User: The target is an Antitoxin SocA-like Panacea domain-containing protein from Hyphomicrobiales, and the binder is a nanobody.

Target sequence: MKPEFDREKFKAVVHYLCRHAGDDFGRVKLHKALYFADMLHFIDKNEPLTGVDYVKQQFGPTARHLKWALDELARDGAMRVAQENYFGLPKYVFHSVREPASNRLSDDDRTLLDEVLKFVRNFSATAISELSHNEAWLAFGIGDVIPYETAYWLVPVEITDEDVEWAKAQPIALAS

Starting nanobody: EVQLVESGGGLVQAGGSLRLSCVASGIDYFLLFMAWYRQPPGNERDWVATIFYRRIIYADSVKGRFTVSRDNAKNTLYLQMNSLEPEDTATYYCWDRVRKIWGQGTLVTVSS

This is the structural model for those sequences.
């Protein structure tokens, strides 16, 4: 079953992550923070935080609608995008101008996002990308949607055989 | 440098209780995917329990007697061991699967 995508919550989550990420937080880390937040929420609550599709790309799972969300936040004046020099290469960074829509994020949501940021902050963009090349990522082709059910593949061997077989039986989504 | 340090081991009589701690030191970080293992004298390391985010799973041999908890503010993982039996005698290790580091171990001896 494909989780429902919540556009407005996704924008609020993106905004929150950008506002609270601190320095050295670019697009790669933003994709990974979103991925871990949605997958950990799915493991915990059996439903995603945002429901956005994660697509297999070279640098790991990527959120399909992230560019749209950033563009909308910028268009609304909620956020600015800047280009900075990072070891001689251009890097896009995101600066929150206004507070995220607080009525779309519960206390539990904010706790999860803070925990994810604390986790991701301790890795370089390269290292967090490498970490996201997990068994779920390896099981699909470039451009495929990685199903949320693959989050259970990260959980230890005491998951029932039924849960594992159900996750493996999910159809492979073609890039759309 | 990140280190895991176990403590709380010791000698206890059968039926007793002990609480083990595993402290992550060096930096403030989130203990996402942690496990407890034990190595009985002269035997291979056995899995005891795993915590992944907010899910906790136990080996059948310890289910109902052992409880894992986590204190993120202290970067500490706990193993509460109740109703201890002599077969629980082992060196207990915590393991961070994400960072692939083991602690040094703490010895638990359960006397009959």

What is the site like?

Expert: It spans helices and loops, mixing hydrophobic target residues such as Leu40, Phe119 and Val155 with charged ones such as Asp44, Glu115 and Lys118. All structures and binding effects here are computed, not measured. Numbering runs sequentially along each chain, without an antibody scheme, and each candidate is compared with the parent sequence, the best design so far.

User: Can the Asp28→Thr + Phe30→Ala candidate out-bind the starting nanobody?

Expert: No, it is predicted to fall short. In CDR1, Asp28 forms a salt bridge with target Lys118, and Phe30 rests against target Glu115 and Phe119. The candidate cannot be placed reliably, and neither swap can be blamed alone.

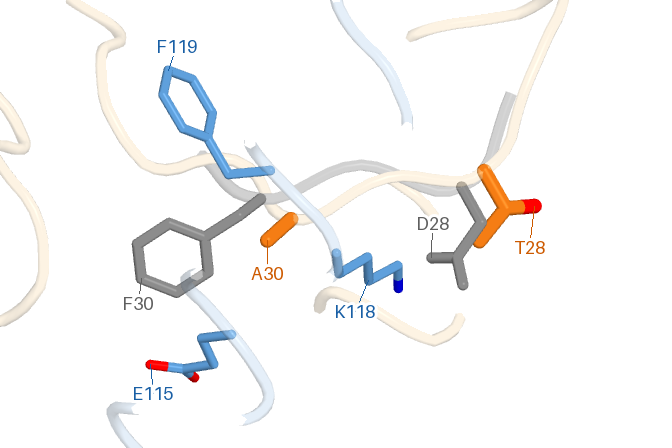
Asp28→Thr + Phe30→Ala, with old side chains gray, new ones orange, and target Glu115, Lys118 and Phe119 blue. Throughout, dashed lines are the polar contacts of just the one model drawn; only those that persist from model to model count as bonds in the text.

User: Does Phe52→Trp strengthen binding?

Expert: No, predicted binding gets weaker. Phe52, in CDR2, lies against target Leu40 and Val155. Tryptophan may be too bulky there, though its position is uncertain.

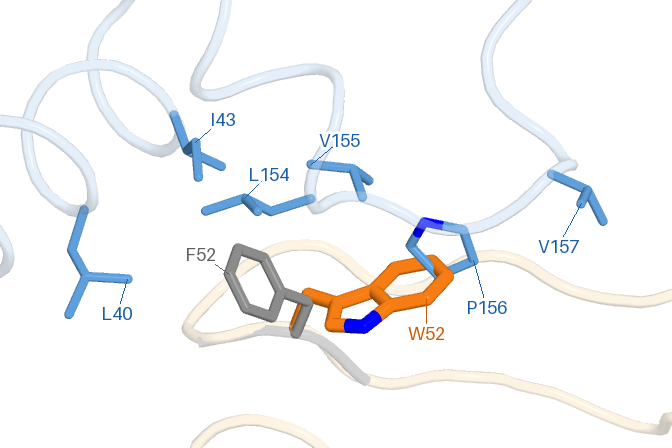
Phe52→Trp laid onto the parent's pose, near target Leu40, Ile43 and Val155.

User: Does Tyr53→Asn + Arg99→Val impair binding?

Expert: Yes, modelled binding is impaired. Tyr53, in CDR2, contacts target Leu40, Asp44 and Leu112 and hydrogen-bonds to Glu115, while Arg99, in CDR3, only grazes target Asn122 and Phe123. Losing the ring is the likelier cost, but no dependable structure confirms it.

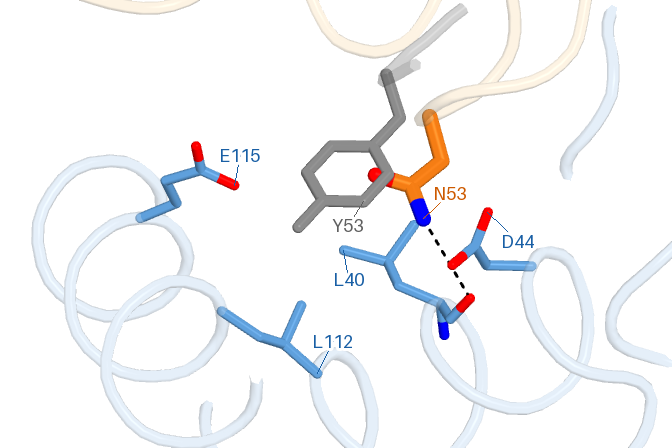
Tyr53→Asn beside target Leu40, Asp44, Leu112 and Glu115.

User: How does Tyr53→Asp + Arg99→Met compare with the parent sequence in affinity?

Expert: Its predicted affinity is lower, and its placement is unclear. Aspartate removes the same ring and could be repelled by target Asp44 and Glu115, although the methionine may also contribute.

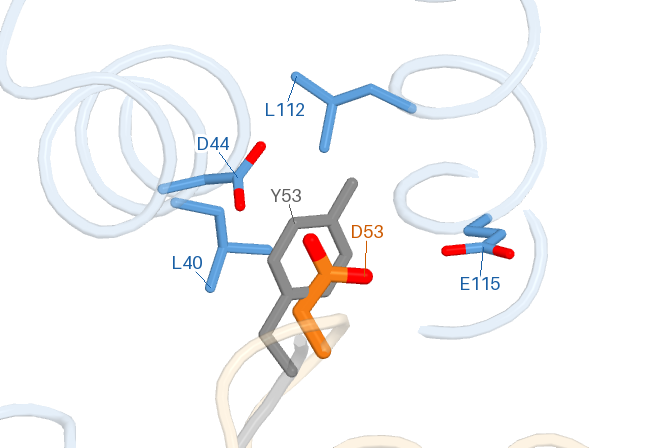
Tyr53→Asp beside target Leu40, Asp44, Leu112 and Glu115.

User: Can Tyr53→Ile + Arg54→Leu out-bind the parent sequence?

Expert: No, it falls short in the predictions, with no settled pose. The binder's Arg54 forms salt bridges with target Asp44 and Glu115. Purely hydrocarbon side chains can replace neither these nor the tyrosine's hydrogen bond, which may explain the loss.

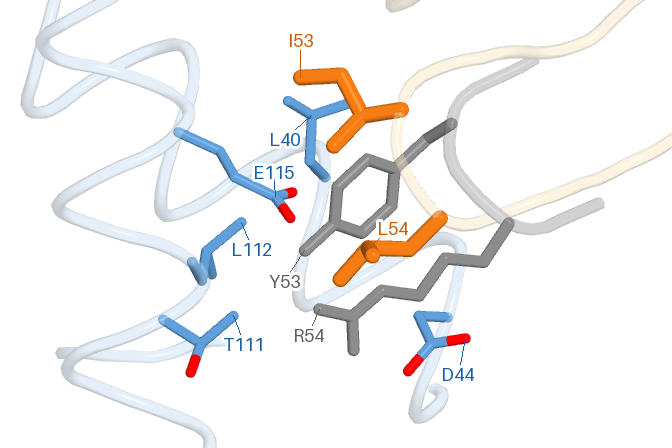
Tyr53→Ile + Arg54→Leu near target Leu40, Asp44, Leu112 and Glu115.

User: Does Asp28→Thr alone strengthen binding?

Expert: No, computed binding weakens. Besides pairing with target Lys118, the binder's Asp28 makes a backbone hydrogen bond to target Asn122. The new contacts are uncertain, but the missing charge is a plausible cause. This swap could also account for the earlier loss alongside Phe30→Ala.

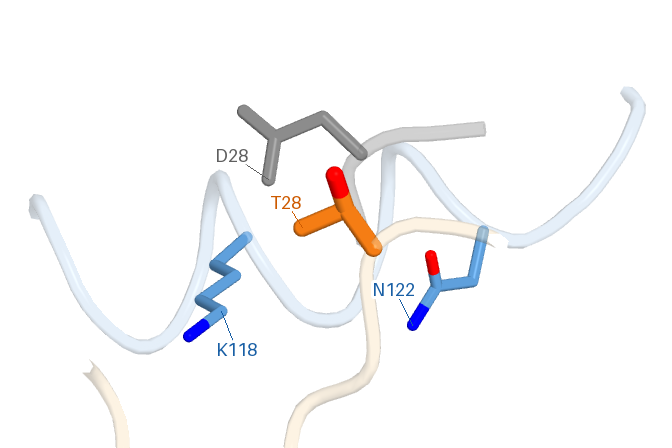
Asp28→Thr with target Lys118 and Asn122.

User: Does Phe30→Asn + Phe52→Tyr + Arg55→Phe + Arg97→Gly impair binding?

Expert: Yes, binding is expected to suffer. The phenylalanines give way to more polar residues at largely hydrophobic contacts. The binder's Arg55 leans on target Ile43, while its Arg97 has no consistent partner. Without a trustworthy pose, the contacts cannot single out a cause.

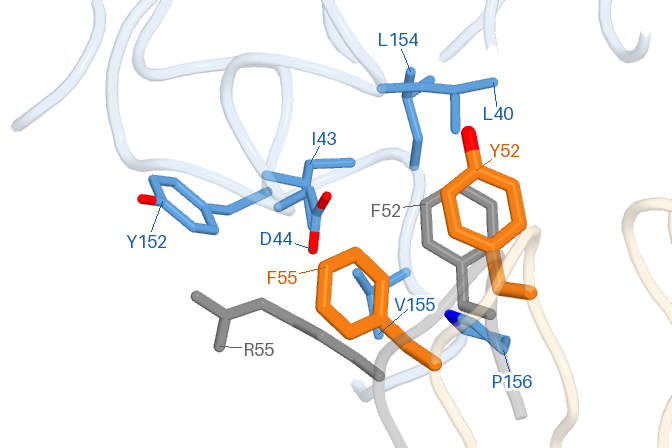
Phe52→Tyr + Arg55→Phe near target Leu40, Ile43 and Val155.

User: How does Arg54→Tyr + Tyr58→Lys compare with the parent sequence?

Expert: It falls short in predicted affinity, and its geometry is unresolved. The binder's Tyr58 makes no lasting contact, so suspicion falls on removing Arg54's charge beside target Asp44 and Glu115.

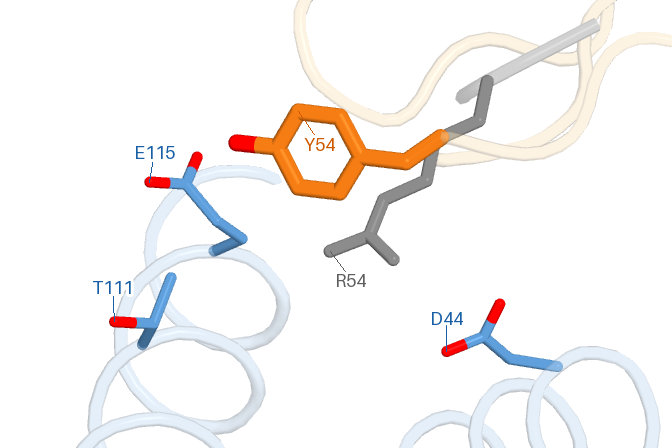
Arg54→Tyr with target Asp44, Thr111 and Glu115.

User: Can Phe30→Ala + Phe52→Val out-bind the parent sequence?

Expert: Yes, by a large predicted margin. Binder position 30 keeps target Phe119 and trades Glu115 for Lys118, while position 52 keeps target Val155 and trades Leu40 for Leu154. The binder's unchanged Phe33 leaves target Pro156 to nestle against Phe36, Leu40 and Phe119. Smaller neighbours may let its ring reach this hydrophobic patch. The credit belongs to the pair, and both swaps carry forward.

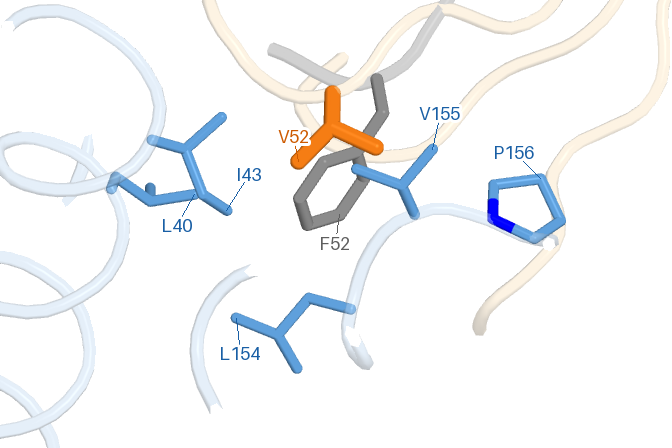
Phe52→Val near target Leu40, Leu154 and Val155.

User: Does Val52→Met strengthen binding?

Expert: Yes, it strengthens predicted binding and joins the parent sequence. Valine touches target Leu154 and Val155, whereas methionine reaches target Ile43. The pose shifts, bringing binder Phe33 against target Val155, and binder Trp95 and Trp102 against target Ile159. A flexible chain may fit where rigid rings do not.

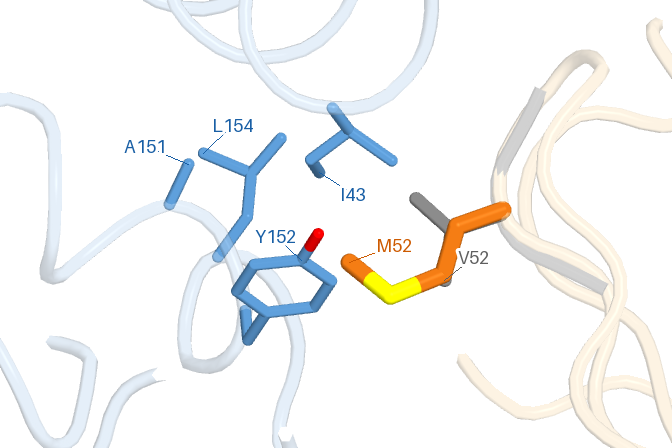
Val52→Met, with the old binder laid onto the new pose, near target Ile43, Tyr152 and Leu154.

User: Does Ala30→Trp + Phe33→Leu + Arg54→Lys + Arg97→Met impair binding?

Expert: Yes, predicted binding is severely impaired, and no reliable pose emerges. The swaps add bulk beside target Lys118 and Phe119, remove the ring from the hydrophobic patch, and shorten the side chain now pairing with target Asp44 and Asp108. Binder Arg97 only brushes the target loop around Pro156. The individual effects cannot be separated.

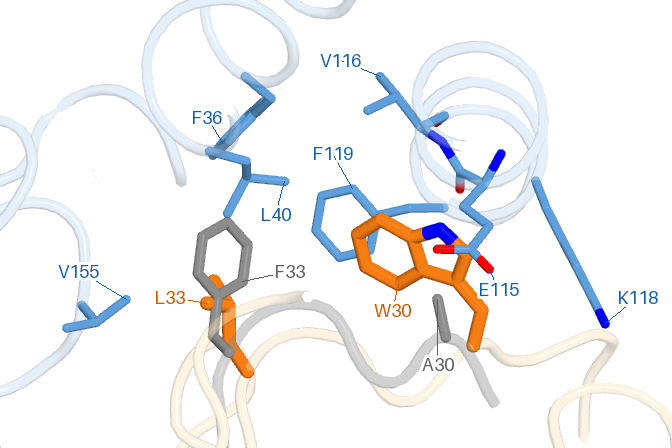
Ala30→Trp + Phe33→Leu near target Phe36, Leu40, Lys118 and Phe119.

User: How does Val98→Ala compare with the parent sequence?

Expert: Its computed affinity is lower. Val98, in CDR3, touches target Phe119, Phe123, Leu131 and Val155, of which alanine keeps only Phe119 and Leu131. The binder shifts and, despite new contacts elsewhere, loses its hold on target Ile159. Alanine seems too small for this hydrophobic space.

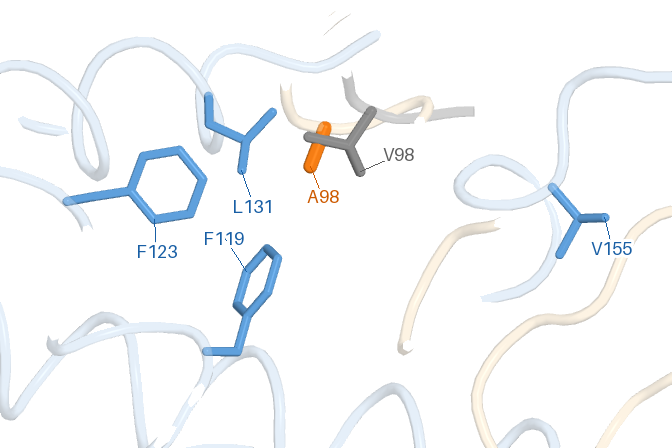
Val98→Ala with target Phe119, Phe123, Leu131 and Val155.

User: Can Phe33→Leu alone out-bind the parent sequence?

Expert: No, it is predicted to fall far short. Phe33, in CDR1, sits among target Phe36, Leu40, Phe119, Leu154 and Val155, but leucine merely skims Leu40. The pose changes, and contact with target Ile159 again disappears. Hydrophobicity alone appears insufficient without the ring's reach and flat face.

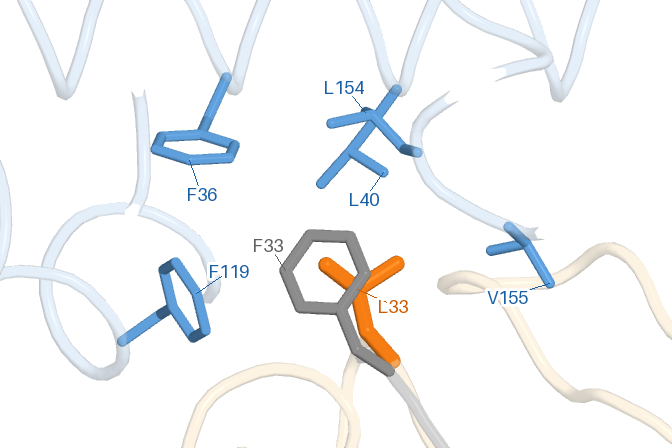
Phe33→Leu with target Phe36, Leu40, Phe119, Leu154 and Val155.

User: Does Met52→Val + Arg97→Lys + Val98→Phe + Arg99→Leu strengthen binding?

Expert: Yes, modelled binding strengthens, and this candidate becomes the parent sequence. Binder position 98 trades target Val155 for Phe36 while keeping Phe119, Phe123 and Leu131. Position 52 moves from target Ile43 to Val155, Lys97 settles against target Pro156, and Leu99 retains target Phe123.

In the shifted pose, binder Tyr29 gives up a backbone hydrogen bond to target Lys118 and lies against Phe119, Asn122 and Phe123. Fuller aromatic packing may explain the gain, but no swap is isolated.

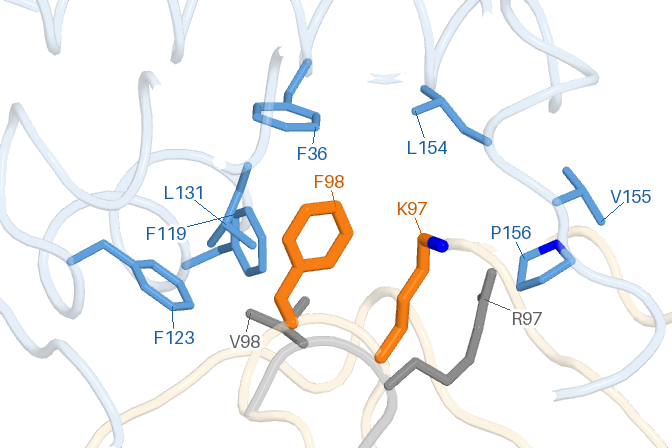
Arg97→Lys + Val98→Phe near target Phe36, Phe119, Phe123, Leu131 and Pro156.

User: Does Ala30→His impair binding?

Expert: Yes, predicted binding drops sharply. Binder Ala30 fits against target Glu115, Lys118 and Phe119, and histidine loses the Phe119 contact. Although some contacts form in CDR2, binder Tyr29 leaves target Phe123, and binder Asn72 loses its hydrogen bond to target Glu115. There is probably too little room for a ring.

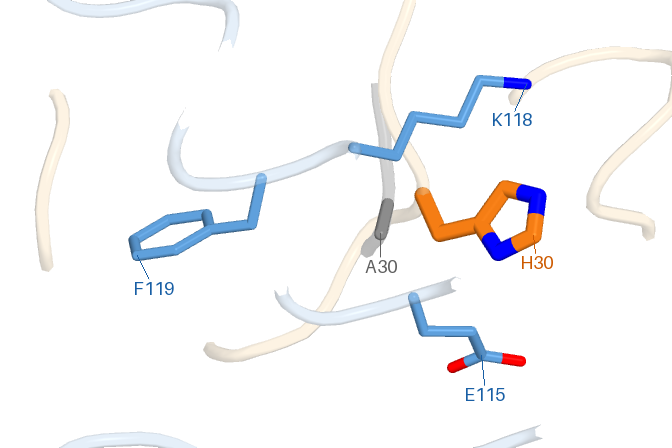
Ala30→His with target Glu115, Lys118 and Phe119.

User: Which design ranks highest overall?

Expert: It is the one carrying Phe30→Ala + Phe52→Val + Arg97→Lys + Val98→Phe + Arg99→Leu. Its interface is confidently modelled, and it is predicted to bind far better than the start.

Final nanobody: EVQLVESGGGLVQAGGSLRLSCVASGIDYALLFMAWYRQPPGNERDWVATIVYRRIIYADSVKGRFTVSRDNAKNTLYLQMNSLEPEDTATYYCWDKFLKIWGQGTLVTVSS

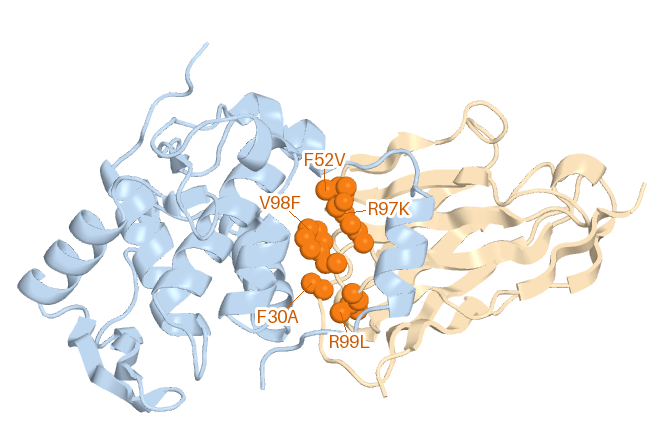
The final complex, with the target pale blue, the binder pale orange, and side chains that differ from the start as orange spheres.

User: What does this target want from a binder?

Expert: The predictions favor a hydrophobic centre, with binder Phe33 against target Phe36, Leu40 and Phe119, and a substantial nonpolar residue at binder position 98 against target Phe123 and Leu131. Nearby, they favor a small side chain at binder position 30 and a nonaromatic hydrophobe at 52, where methionine wins the direct comparison although the best design has valine.

Around that centre, they favor keeping binder Asp28 opposite target Lys118. Combined swaps also suggest keeping binder Tyr53 against target Leu40 and Leu112, and binder Arg54 near target Asp44 and Asp108. They argue against rings at binder positions 30 and 52, smaller side chains at 33 and 98, and removing the complementary charges.